Side-chain swaps in a minibinder for a DUF4376 domain protein

The target was a DUF4376 domain-containing protein from Hyphomicrobiales: MIDSAKYTVSGTIIAIIDGKQVSVPDDPSNRHRRMIAEWEASGGVIQPYQTPAPTAADVNAERDRRIADGFMFNGVQYQSGPEDRENIAGAATAALGAIMNGAQPGDYHWHGGSSDFVWIAADNTEHAMDAQTVYAFGQAALAHKQAHIFAARALKDSDPIPADYADDQYWP

The starting binder was an 83-residue miniprotein: MSRRERRRKRRKQKEIAKLLKLLQAIMVLLSEYPEELTPKEKEFLKSSMQNYLSKIKKLATPEQYEFVQKHVQPYENFSDYYN

In silico complex, binder last:
């Protein structure tokens, strides 16, 4: 007696036959597959393969991946991995201090160095930044992270979490 | 400005810079490593942040303090939304 049957991701069938779990190839010459076919003819339904429901951890991993993909600032793509974000926060804090001490727009030596202060973009190009630009750059990096944190929060507060949570529609 | 006034201004600027560096360390911990902190540690760091902000408020102009507060405030609550 067949109690239940479902497809796996590979197209085999897991059936409960006489209370025992049996792995059945989807092959009409297989004895158990023929039993399932007779059961289907009697109104039994082989359940389609269902992907596991998303978890909060799945949403968090997608959030972190998208944050790390980088962000646009003034038309240029910049990296936003964990070390990048620490460096950006540090640079923005130093830039704020320099502004408070009178650093002017167009001053590319606000950091006290002998050459221009530069940030390296995701394509390895160098971009000189004065203190005002570094501060704005820090705000953009923070806004990028915050927008993704809030998007993930909204998904995790859904009941259920959408199966298509990774679709661009849910993210900044 | 007198020599004494310039020296006092420089001391204020140095103290503000020191406080900003302490704030930045806390901002990194709260925003990048919240899973490594107990709730008690998070509360202590947020309290320390407010103490350093209060010290900056006494040294900085109102306009300078507003910029500092705007810079720091988003980091205070990152851990609340992270999980």
């Amino acid at each position: 007696m067949i109690d239940s049957a479902k497809y796996t991701v590979s197209g085999t069938i897991i059936a409960i036959i006489d209370g025992k779990q049996v792995s059945v190839p989807d092959d009409p010459s297989n004895r158990h597959r023929r039993m399932i076919a007779e059961w289907e003819a009697s109104g039994g339904v082989i359940q389609p393969y269902q992907t596991p429901a998303p978890t909060a951890a799945d949403v968090n991993a997608e959030r972190d991946r998208r944050i790390a993909d980088g962000f646009m600032f003034n038309g240029v793509q910049y990296q936003s991995g964990p070390e990048d974000r620490e460096n950006i926060a540090g640079a923005a804090t130093a830039a704020l201090g320099a502004i408070m001490n009178g650093a002017q727009p167009g001053d590319y030596h606000w950091h006290g160095g002998s050459s221009d202060f530069v940030w390296i973009a995701a394509d390895n190009t160098e971009h000189a930044m004065d203190a005002q630009t570094v501060y704005a750059f820090g705000q953009a990096a923070l806004a990028h992270k915050q927008a993704h944190i809030f998007a993930a929060r909204a998904l995790k507060d859904s009941d259920p979490i959408p199966a298509d949570y990774a679709d661009d529609q849910y993210w900044p | 400005m007198s020599r004494r006034e310039r020296r006092r201004k420089r001391r204020k600027q140095k103290e503000i810079a020191k406080l900003l560096k302490l704030l930045q360390a806390i901002m990194v911990l709260l925003s990048e490593y919240p899973e490594e902190l107990t709730p008690k540690e998070k509360e202590f760091l947020k309290s320390s942040m407010q103490n350093y902000l209060s010290k900056i408020k006494k040294l900085a102009t109102p306009e300078q303090y507003e910029f500092v507060q705007k810079h720091v405030q988003p980091y205070e609550n990152f851990s609340d939304y992270y999980n």

The site lay on the target's helices. It had a largely nonpolar stretch, including Leu96, Met100, Leu142 and Ile149, and charged residues such as Arg63, Arg85, Glu86 and Lys145. The binder met it mainly through its first and third helices. All structures and effects described here came from computation, not from measurement. Each mutant carried one swap in the binder and was compared with the parent, the best design up to that point.

Consider Gln64Asp, which was predicted to leave binding about unchanged. In the binder's third helix, Gln64 had packed on the target's Met100 and hydrogen-bonded to its backbone. The shorter aspartate kept only the packing, suggesting that the bond contributed little. The starting design remained the parent.

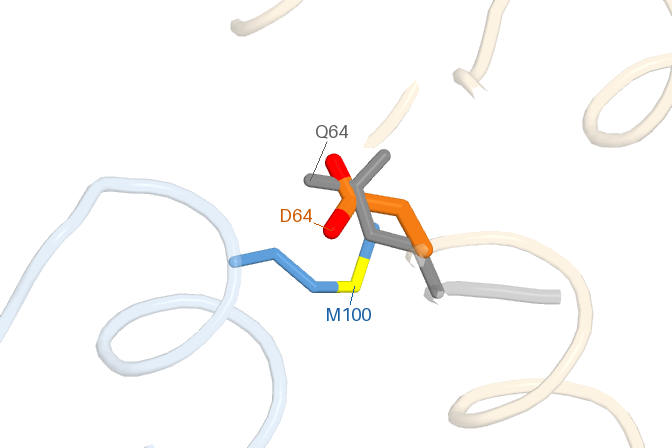
Gln64Asp beside the target's Met100, with the old side chain in gray, the new one in orange and target residues in blue. Only one of the repeated predictions is pictured each time, with dashes for its possible hydrogen bonds; the discussion ignores those that don't recur across predictions.

Gln13Met, in the first helix, seemed to help predicted binding. Glutamine had packed against the target's Asn101 and formed a hydrogen bond with it. Methionine gave up the bond but lay against both Asn101 and Met100, so a flexible, nonpolar chain probably suited this spot better. This mutant became the parent.

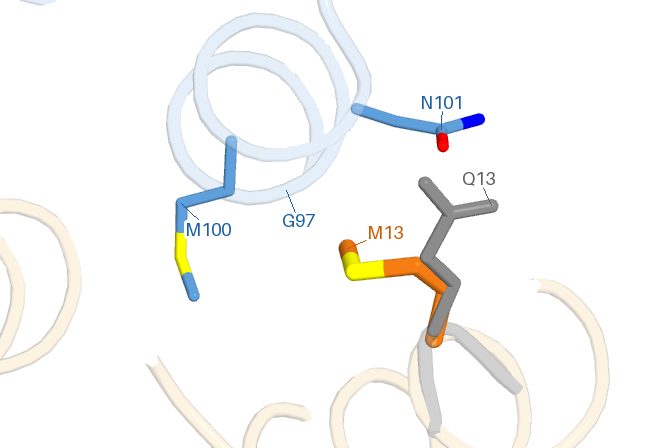
Gln13Met with the target's Gly97, Met100 and Asn101.

The His71Asn change hurt predicted binding. From the third helix, histidine had rested on the target's Ala92, Leu96 and Tyr135 and hydrogen-bonded to Thr93. Asparagine lost Ala92 and Thr93 and bonded to Gln139 instead. The ring apparently filled this space better than a small amide, and it stayed.

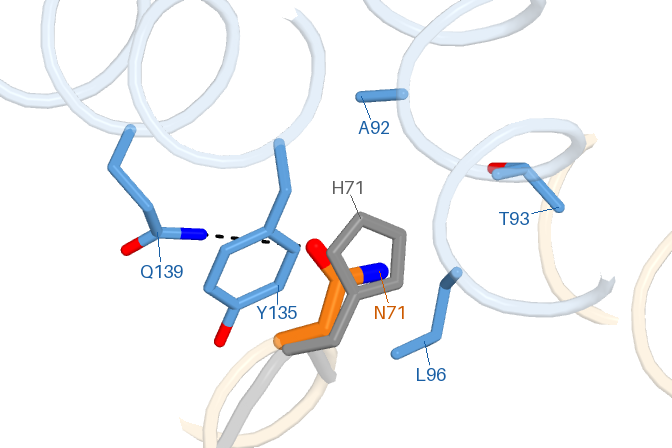
His71Asn with the target's Ala92, Thr93, Leu96, Tyr135 and Gln139.

Tyr81Phe, near the end of the third helix, looked neutral in the prediction. Both rings packed on the target's Phe150, so the tyrosine hydroxyl seemed dispensable. With nothing gained, the parent was kept.

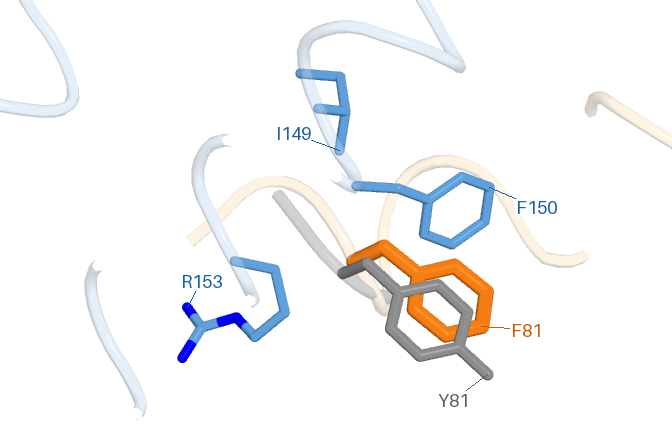
Tyr81Phe with the target's Ile149, Phe150 and Arg153.

Set against the parent, the Ala60Ser mutant was about equal in computed binding. Ala60 sat in a binder loop with no lasting target contact, and serine only grazed the target's Met100. The added hydroxyl was tolerated but was not carried forward.

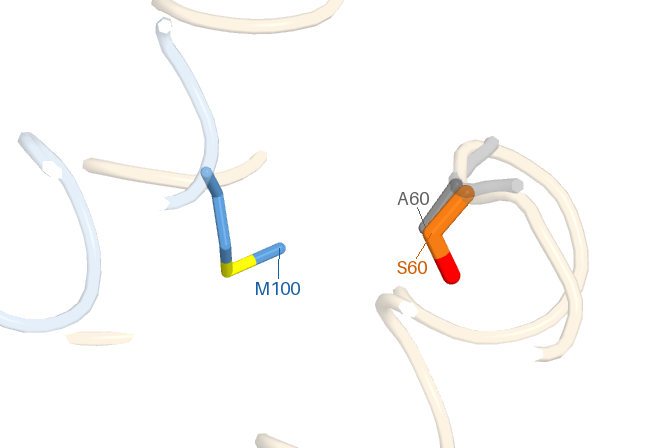
Ala60Ser near the target's Met100.

Next came Tyr82Glu, which left predicted binding much as it was. At the end of the third helix, glutamate preserved the backbone hydrogen bonds to the target's Arg63 and Lys156 and the packing on Ile149. It traded packing on Arg63 for a salt bridge with Lys145, and the two may have balanced. Tyrosine stayed.

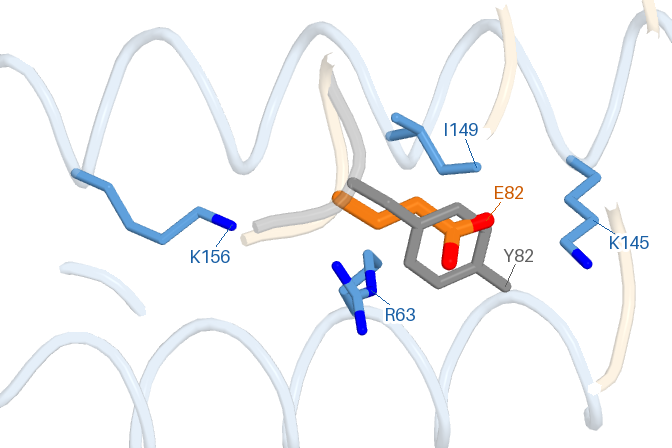
Tyr82Glu with the target's Arg63, Lys145, Ile149 and Lys156.

Ile16Leu, in the first helix, appeared to weaken modelled binding. Both isomers packed on the target's Met100, and the binder's Tyr81 even gained contact with the target's Arg153. The contacts did not explain the loss, though the different branching may have fitted less well. Isoleucine was retained.

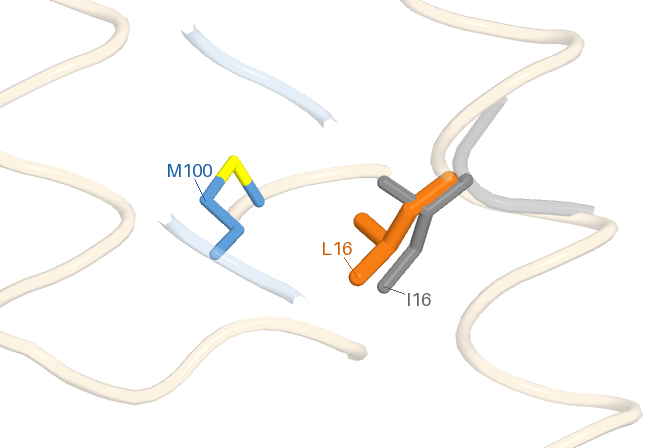
Ile16Leu against the target's Met100.

The Tyr75Trp change hurt predicted binding badly. Like tyrosine, tryptophan packed from the third helix onto the target's Leu142, but the binder's Tyr33 no longer packed on the target's Glu86. The larger ring may have disturbed the neighbouring fit, and the swap was dropped.

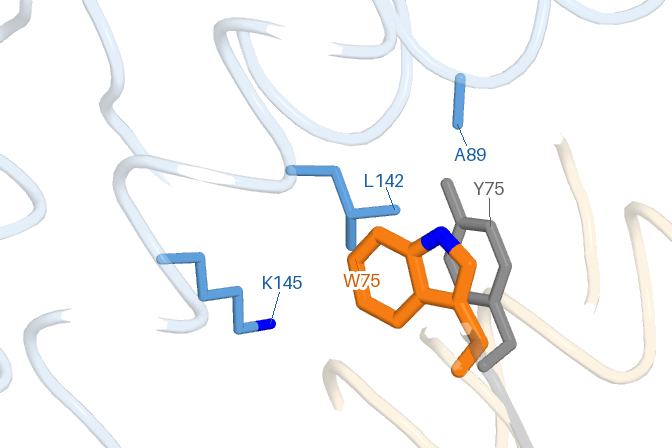
Tyr75Trp with the target's Ala89, Leu142 and Lys145.

Back in the loop, Ala60Gln looked far worse for computed binding and was also dropped. Glutamine reached the target's Met100, while the binder's Gln64 lost both its packing and its hydrogen bond there, and His71 gained a bond to the target's Gln139. Since serine had been tolerated, the likely problem was a longer chain crowding out Gln64.

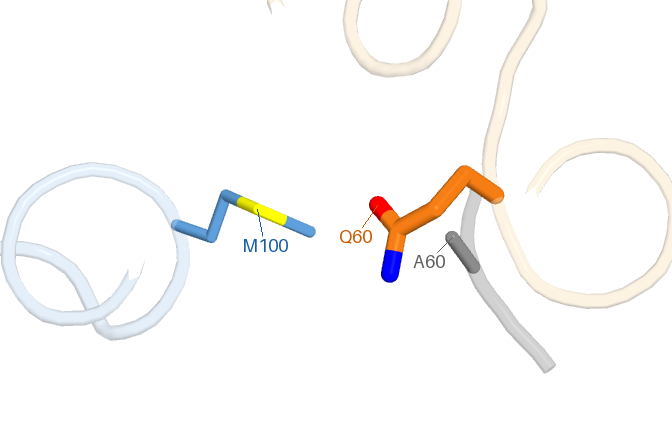
Ala60Gln beside the target's Met100.

The Phe67Ile mutant proved hard to tell from the parent in predicted binding. Either side chain packed from the third helix on the target's Leu96, suggesting that nonpolar bulk sufficed without a ring. The parent was unchanged.

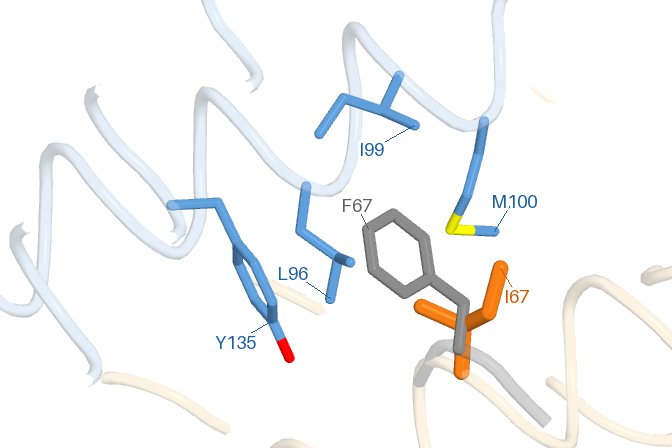
Phe67Ile with the target's Leu96, Ile99, Met100 and Tyr135.

Now take Met13Lys, which was expected to worsen binding. Lysine still touched the target's Asn101 but lost Met100, and a new backbone hydrogen bond from the binder's Pro74 to the target's Gln146 did not compensate. Like the original glutamine, lysine has a polar tip and missed Met100, which pointed to nonpolar contact as methionine's advantage. Methionine stayed.

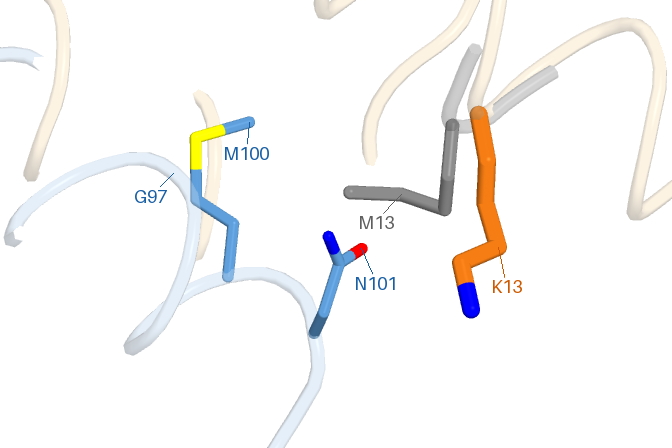
Met13Lys with the target's Gly97, Met100 and Asn101.

Glu32Arg, a charge reversal in the first helix, seemed to hurt predicted binding. Glutamate had packed on the target's Arg85 and formed salt bridges with Arg85 and Lys145. Arginine paired with the target's Glu86 instead, and the binder's Tyr33 lost its hydrogen bond and packing there, although Tyr81 gained contact with the target's Arg153. An acid apparently suited these basic neighbours better, and it was kept.

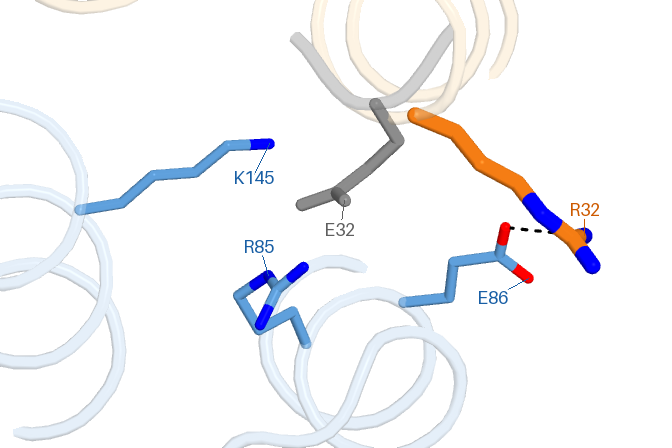
Glu32Arg with the target's Arg85, Glu86 and Lys145.

The Met27Leu change lowered predicted binding and was not adopted. In the first helix, methionine had only brushed the target's Thr93, and leucine made no consistent target contact. So small a difference hardly explained the result, though an unbranched chain may have been easier to accommodate.

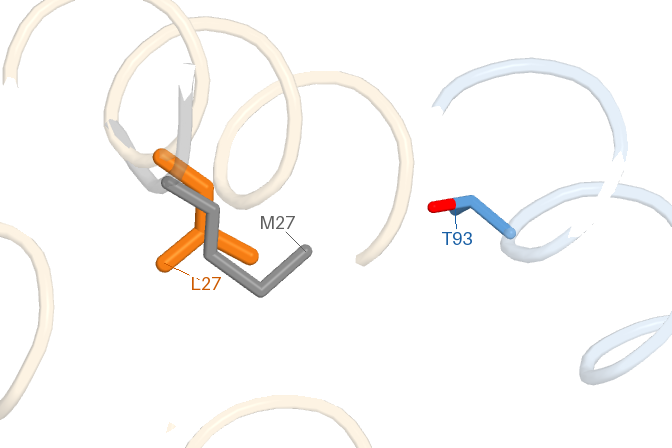
Met27Leu near the target's Thr93.

At the same position, Met27Phe came out far worse in the prediction. The model could not place this mutant with confidence, so its contacts could not be interpreted. Together with leucine, it suggested that the position needed methionine's slim, flexible shape, and the parent stood.

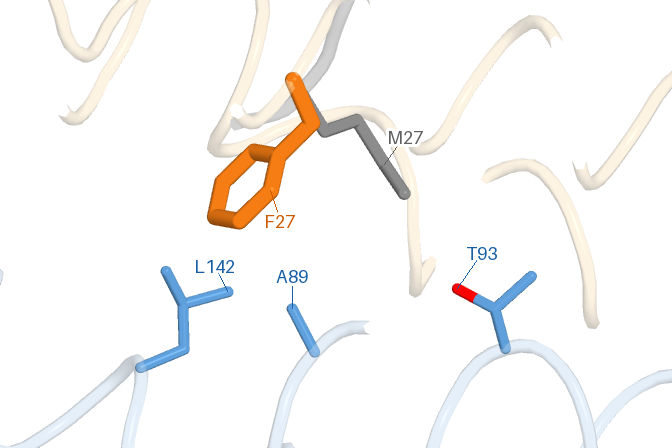
Met27Phe with the target's Ala89, Thr93 and Leu142.

When the Gln24Asn mutant was set against the parent, its predicted binding was far superior. From the first helix, glutamine had packed on the target's Gly90 and Thr93. Asparagine, shorter by a methylene, let go of Gly90 but added a hydrogen bond to Thr93 while still packing on it. The shorter reach probably placed the amide well for the threonine. This mutant became the parent.

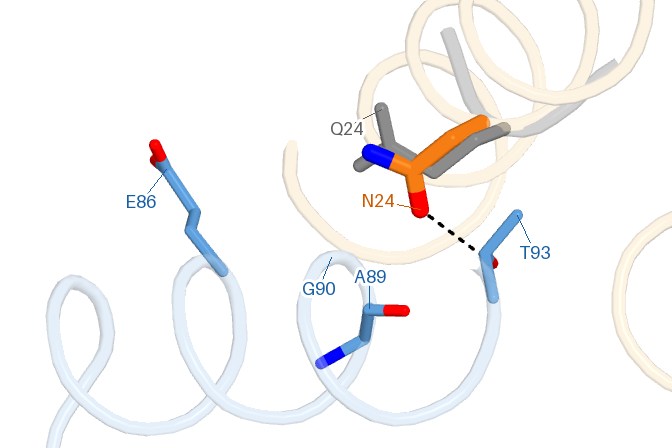
Gln24Asn with the target's Glu86, Ala89, Gly90 and Thr93.

Consider Leu20Tyr, which was predicted to worsen binding greatly. In the first helix, leucine had lightly touched the target's Thr93, Leu96, Gly97 and Met100. With tyrosine the binder took a different pose, and the new ring held no stable target contact. There was probably no room for it in the original arrangement, and leucine stayed.

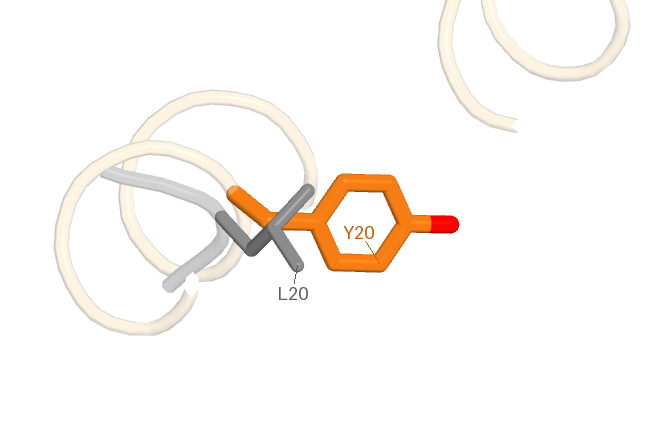
Leu20Tyr, with the old binder laid onto the new pose and no target residue close enough to be drawn.

The best design overall was Gln13Met + Gln24Asn, with a confidently modelled interface and far better predicted binding than the start. Its sequence was: MSRRERRRKRRKMKEIAKLLKLLNAIMVLLSEYPEELTPKEKEFLKSSMQNYLSKIKKLATPEQYEFVQKHVQPYENFSDYYN

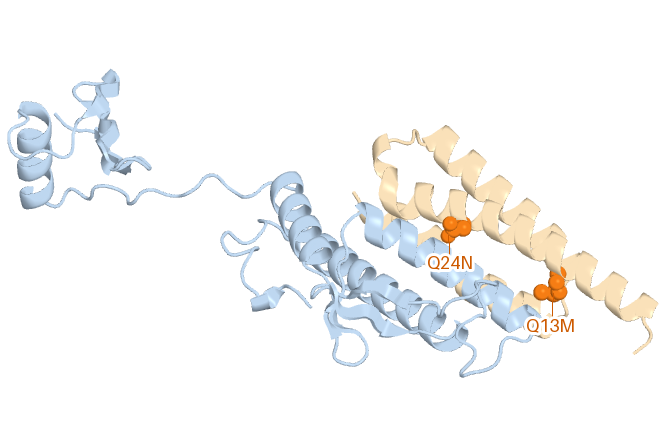
The final complex, with the target in pale blue, the binder in pale orange and the side chains changed by Gln13Met + Gln24Asn as orange spheres.

For this target, the predictions favored nonpolar contact with its Met100, supplied by methionine at binder position 13 and isoleucine at 16. Around the target's Thr93 they favored hydrogen-bonding side chains of suitable shape, asparagine at 24 and histidine at 71. They also favored glutamate at 32 facing the target's Arg85 and Lys145, with the binder's Tyr33 left on Glu86, and tyrosine at 75 against the target's Leu142. The binder's Pro74, Phe78 and Asn83 also lined the interface but were never varied.

Binder positions 64, 67, 81 and 82 each accepted the alternative tried. What the predictions disfavored most was extra bulk at 20, 27, 60 and 75, even where the original residue had made little or no target contact. They also argued against positive charge at 13 or 32, a small amide at 71, and leucine at 16 or 27.